A lysine on a helix of a bacterial quinol monooxygenase stands out in the site considered here, a positive charge lying between a leucine-bearing helical surface and a nearby strand. The binder is a nanobody, changed by one substitution at a time. The structures and every verdict on binding come from computation, and none has been checked by experiment.

The target sequence is: MMRRVKPAMGALTLAAFMLAVGAGRQARALTVPDKPIVRIAEVEIDPAQIEEYKTYLREEIAASVAREPGVLSLSAVAIAGQPASIRLLEVYASDAAYQAHLRTPHFLKYKQGTADMVRSLRLIETEPVMLCAKGGGSYC

The starting nanobody is: QVQLQESGGGLVQPGGSLRLSCAASGSISKISENGWYRQPPGKQREWVATIYGSGYAQYADSVKGRFAISRDNAKNTVYLQMNDLKPEDTAVYYCNAANSIGLSWGQGTQVTVSS

Residues are numbered sequentially along each chain, without an antibody numbering scheme. That lysine is the target's Lys111, which forms a salt bridge with Glu33 in the binder's CDR1. The binder's CDR2 covers the target's Gln99, Leu102, Arg103 and Leu108, while CDR3 makes backbone hydrogen bonds along the strand from Leu121 to Leu123. The framework takes part too: binder Trp47 lies against target Leu108, Lys111 and Gln112, and binder Tyr37, Gln44 and Arg45 meet the target loop at Ala115 and Asp116.

G102Y in CDR3: probably a large impairment of binding. The binder's Gly102 only grazes the target's Leu121 and Arg122, and with tyrosine in its place the complex can no longer be modelled reliably. Glycine needs little room and permits backbone angles that other residues resist, so a bulky ring may crowd the strand or distort the loop. The design keeps Gly102.

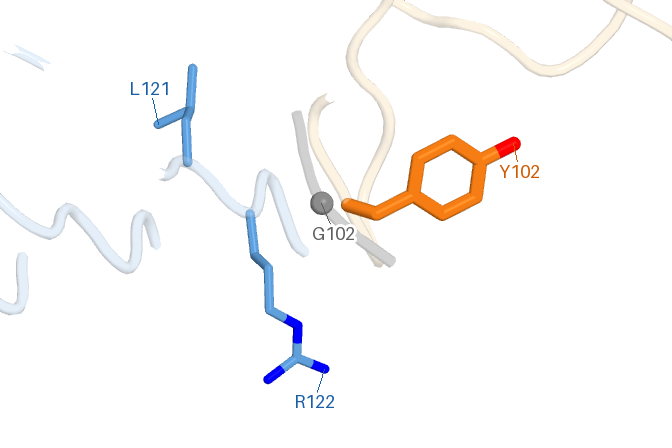
G102Y near target Leu121 and Arg122, with the mutant laid onto the earlier design's pose, the old side chain in gray, the new one in orange and target residues in blue. Each close-up shows one of several predicted models, with close polar atoms joined by dashes; the discussion ignores those that don't recur across predictions.

The mutant carrying Q58T in CDR2 is predicted to outperform the best design so far in binding the target. The binder's Gln58 hydrogen-bonds to the backbone of target Leu102 and rests against Leu108, whereas Thr58 loses that bond and only brushes Leu108. The contacts therefore do not explain the gain. A short, branched side chain may suit this stretch of the binder better than a long, flexible one. Q58T is carried forward.

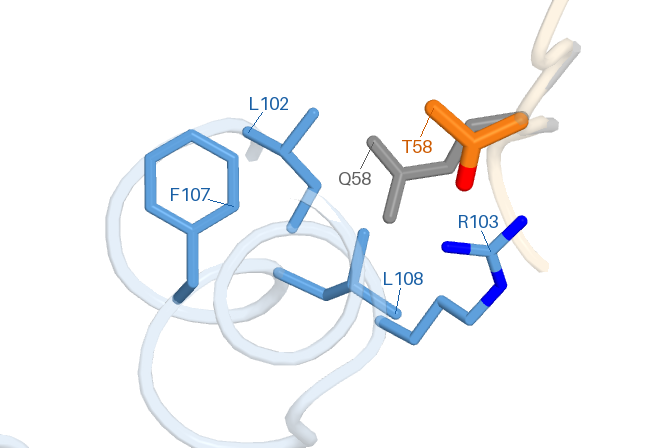
Q58T with target Leu102, Arg103, Phe107 and Leu108.

The K30G mutant is expected to keep about the same affinity. Neither lysine nor glycine at this CDR1 position makes lasting contact with the target, which probably explains why removing a whole charged side chain matters so little. With nothing gained, Lys30 stays.

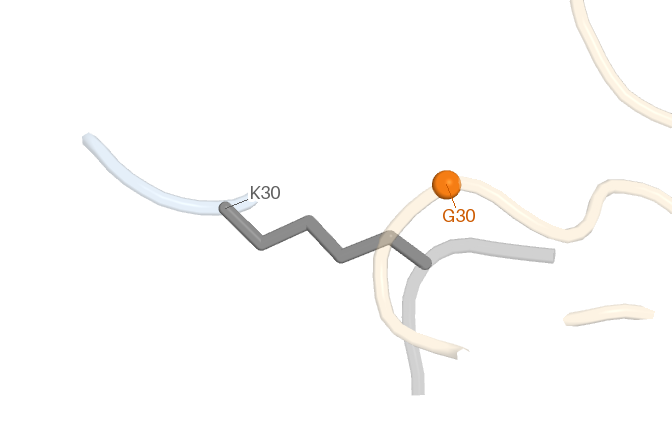
K30G, with no target residue close enough to be drawn.

Y56F in CDR2: a probable impairment of binding. The binder's Tyr56 lies against Leu102 and Arg103 on the target helix, and phenylalanine, the same ring without its hydroxyl, keeps those contacts. Elsewhere, binder Arg45 comes close to target Arg119. That meeting of positive charges could be unfavorable, but the local contacts offer no explanation. The substitution is dropped.

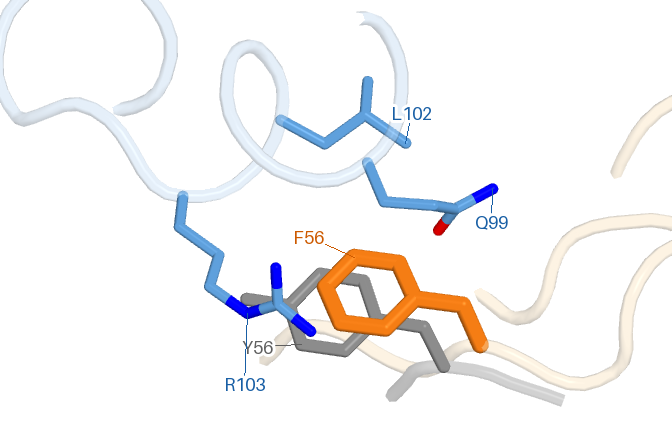
Y56F with target Gln99, Leu102 and Arg103.

With I101P in CDR3, the binder is predicted to bind far less well than the best design so far. Its Ile101 makes only glancing contact with target Arg122 and the proline makes no persistent contact, so the larger changes lie elsewhere. Binder Asn99 trades its backbone hydrogen bond with target Leu123 for one with Leu121 and now touches Arg122. Binder Ser32 and Glu33 lose Leu123, which Ala98 picks up.

Proline restricts the backbone and has no amide hydrogen to donate, and it appears to push CDR3 out of register with the target strand. A residue that scarcely meets the target can still determine where its neighbors sit. Ile101 is retained.

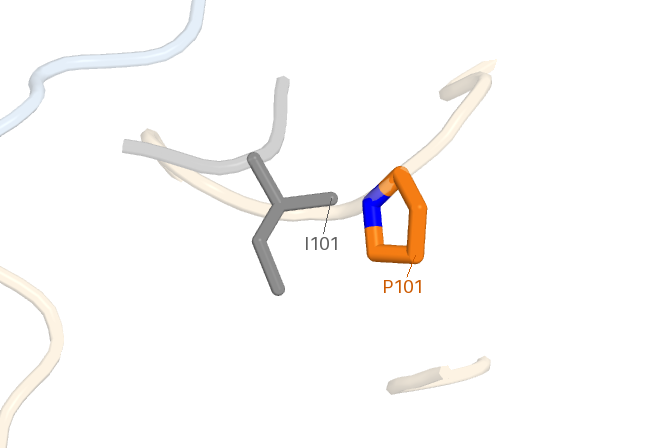
I101P, with the old binder laid onto the new pose and no target residue close enough to be drawn.

The L103E mutant loses affinity in the prediction. The binder's Leu103, in CDR3, rests on target Ser120 and Leu121 and shares a backbone hydrogen bond with Leu121. Glutamate keeps that bond and the Leu121 contact, and even adds a side-chain hydrogen bond to the Leu121 backbone. However, the Ser120 contact disappears, as does a salt bridge that binder Arg45 makes with target Asp116 in the best design so far. The added bond probably cannot repay the cost of replacing a hydrophobic side chain with a charge beside a leucine. Leu103 stays.

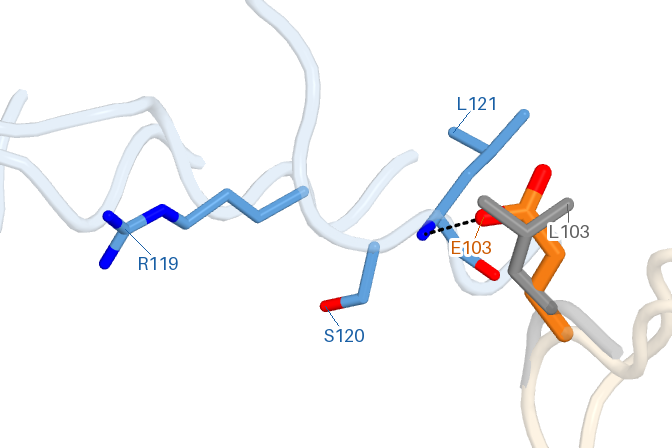
L103E with target Arg119, Ser120 and Leu121.

N99D in CDR3: a probable improvement in binding. Asparagine and aspartate at this binder position make the same backbone hydrogen bond with target Leu123, so the contacts leave the gain unexplained. The two are nearly identical in shape, and the new negative charge may suit a target strand that carries Arg119 and Arg122, although no salt bridge from Asp99 appears. The best design so far now holds Q58T and N99D.

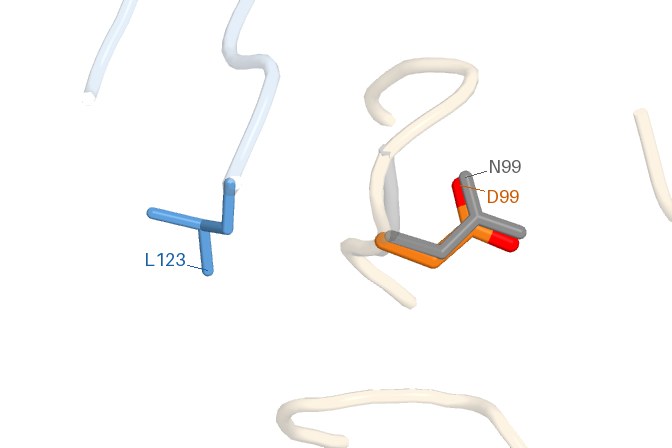
N99D with target Leu123.

Carrying S100G, the binder is expected to fall far short of the best design so far in binding. Its Ser100 is closely engaged with the target strand: the backbone hydrogen-bonds to Arg122 and to the backbone of Leu123, and the residue nestles against Ile124. With glycine, no trustworthy arrangement of the complex emerges. Glycine could in principle make the same backbone bonds, which suggests that the serine side chain helps to seat this part of CDR3. The design keeps Ser100.

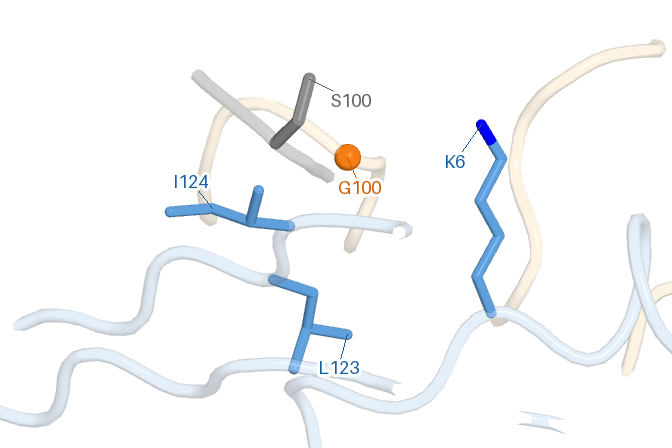
S100G with target Lys6, Leu123 and Ile124.

The Y56F mutant, now made on the design containing Asp99, is predicted to lose affinity. The binder's Phe56 keeps the tyrosine's contacts with target Leu102 and Arg103 and also reaches Gln99, while binder Ser100 loses touch with target Ile124. The same outcome on both backgrounds, with different side effects, suggests that phenylalanine itself suits this spot less well than tyrosine. It is again set aside.

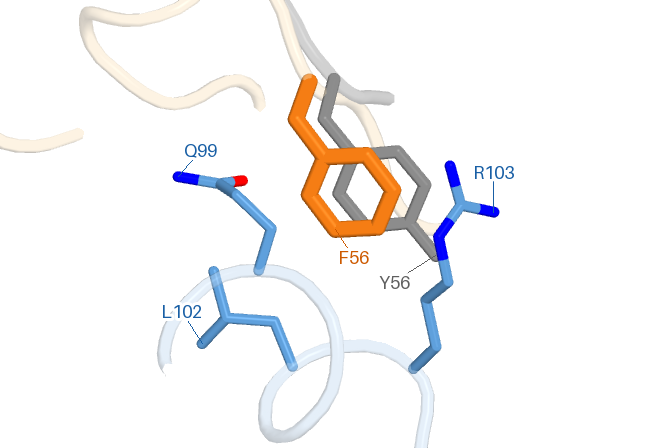
Y56F on the Asp99 design, with target Gln99, Leu102 and Arg103.

L103Q in CDR3: probably an impairment of binding. Like leucine, the binder's glutamine lies against target Leu121 and keeps the backbone hydrogen bond to it. Farther away, the backbone of binder Asp61 gains a hydrogen bond to target Gln112, and binder Arg45 loses contact with target Asp116. Since glutamine is neutral, charge alone is unlikely to account for the glutamate result. The simpler reading is that Leu121 prefers a nonpolar partner, and Leu103 remains.

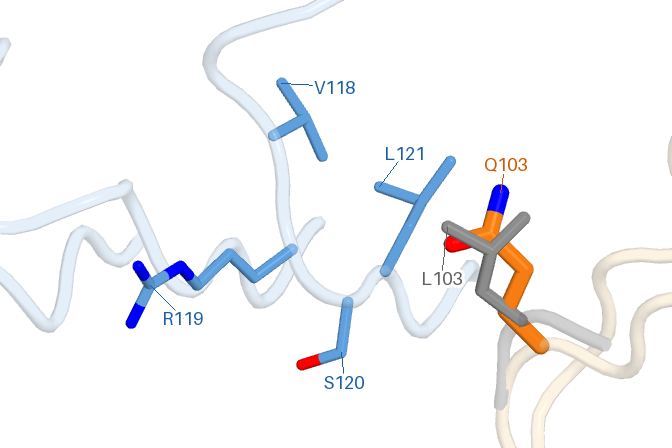
L103Q with target Val118, Arg119, Ser120 and Leu121.

The mutant with T50V in CDR2 is computed to bind the target far more weakly than the best design so far. The binder's Thr50 sits against target Lys111, but valine fails to hold that contact. Binder Trp47 also comes away from Lys111, and binder Arg45 from target Asp116. Valine has nearly the shape of threonine, with a methyl in place of the hydroxyl, so polarity seems to matter beside this lysine, even though no hydrogen bond from Thr50 to the target is seen. Thr50 is kept.

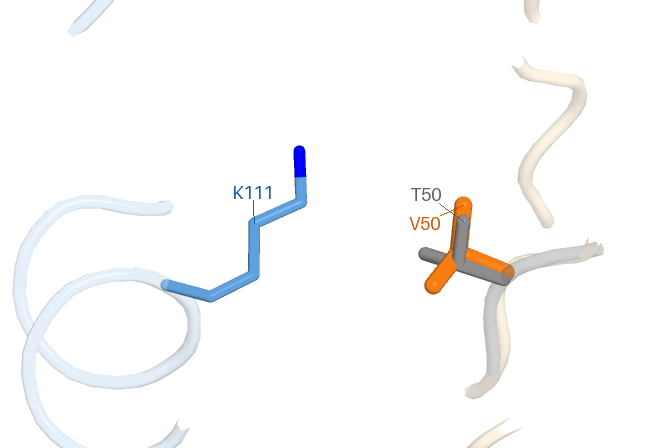
T50V with target Lys111.

The S100M mutant suffers a large predicted loss of affinity. The binder's methionine preserves the backbone hydrogen bonds to target Arg122 and Leu123 but loses the contact with Ile124, despite being longer and more hydrophobic than serine. Those backbone bonds are evidently not enough. Taken with glycine, this suggests a position that needs a side chain, but a small or polar one. Ser100 stays.

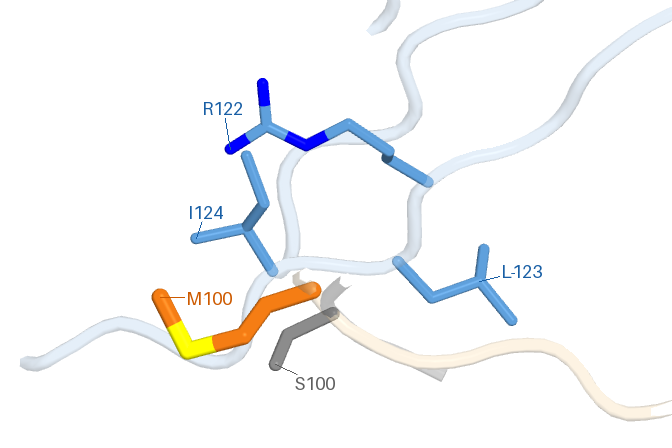
S100M with target Arg122, Leu123 and Ile124.

L103G in CDR3: a probable impairment of binding. The binder's glycine merely skims target Ser120 and Leu121, without leucine's backbone hydrogen bond to Leu121. Binder Ser100 also loses its bond to target Leu123 and its contact with Ile124. Binder Arg45 exchanges its salt bridge with target Asp116 for hydrogen bonds to Ala115, Asp116 and Val118, which do not make up the difference. As with glutamate and glutamine, the likely cost is the missing hydrophobic bulk that holds CDR3 against the strand. Leu103 is retained.

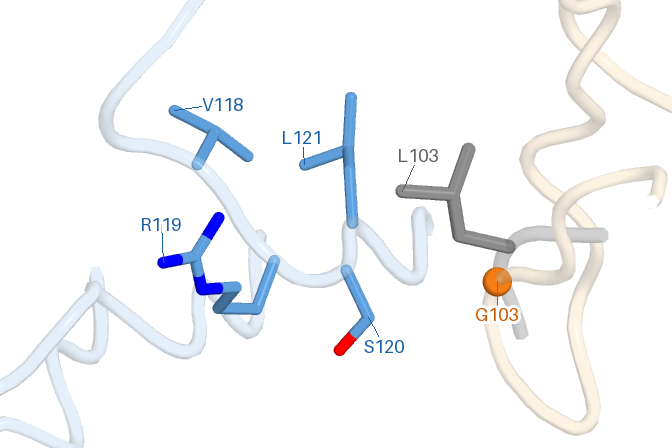
L103G with target Val118, Arg119, Ser120 and Leu121.

Bearing S100L, the binder is predicted to underperform the best design so far by a wide margin in binding. Where its serine fits along target Arg122, Leu123 and Ile124, leucine leaves the complex without a dependable model, so there are no new contacts to interpret. The result agrees with the methionine and glycine mutants in pointing to a close fit that serine satisfies. The substitution is not kept.

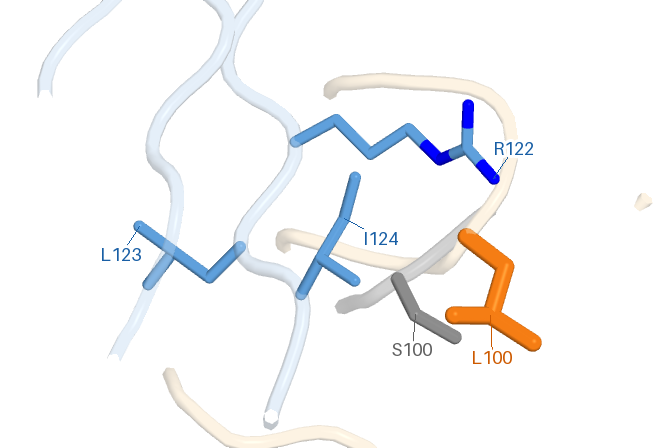
S100L with target Arg122, Leu123 and Ile124.

The Y56L mutant gains predicted affinity. The binder's Leu56 keeps the tyrosine's contacts with target Leu102 and Arg103 and adds Gln99. Phenylalanine also reached Gln99 in one mutant and lacks the hydroxyl too, yet it fared worse, so neither feature explains the gain by itself. A smaller, branched side chain may fit against Leu102 and the nonpolar stems of its neighbors better than a flat ring does. Y56L is carried forward.

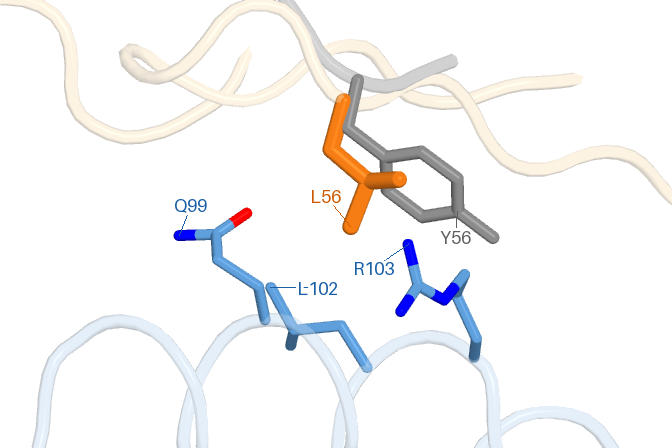
Y56L with target Gln99, Leu102 and Arg103.

The best design overall combines Y56L, Q58T and N99D. It is predicted to bind far better than the starting nanobody, and its interface is modelled with confidence.

The final sequence is: QVQLQESGGGLVQPGGSLRLSCAASGSISKISENGWYRQPPGKQREWVATIYGSGLATYADSVKGRFAISRDNAKNTVYLQMNDLKPEDTAVYYCNAADSIGLSWGQGTQVTVSS

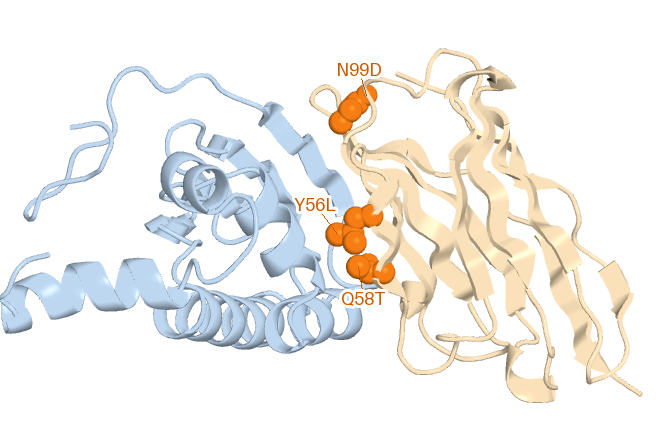
The whole final complex, with the target in pale blue, the binder in pale orange and the side chains that differ from the start as orange spheres.

For this target, the predictions favor a CDR3 held in register along the strand from Leu121 to Ile124. On the binder, that means Asp99 and Ser100 bonded to the backbone of target Leu123, isoleucine at 101, glycine at 102 and a hydrophobic Leu103 against target Leu121. At the target helix, they favor leucine at binder position 56 against Gln99, Leu102 and Arg103, and threonine at 58 beside Leu108. They also favor the polar Thr50, although its contact with target Lys111 does not persist in the final model. Binder Glu33 and Trp47 at target Lys111, and binder Arg45 at target Asp116, complete the main contacts but were never substituted themselves.

The changes the predictions disfavor in the binder are glycine or a large hydrophobic residue at 100, proline at 101, a bulky ring at 102, a polar or absent side chain at 103, valine at 50 and phenylalanine at 56. An extra hydrogen bond does not guarantee stronger predicted binding here, and side chains that fit without disturbing the strand pairing appear to serve best.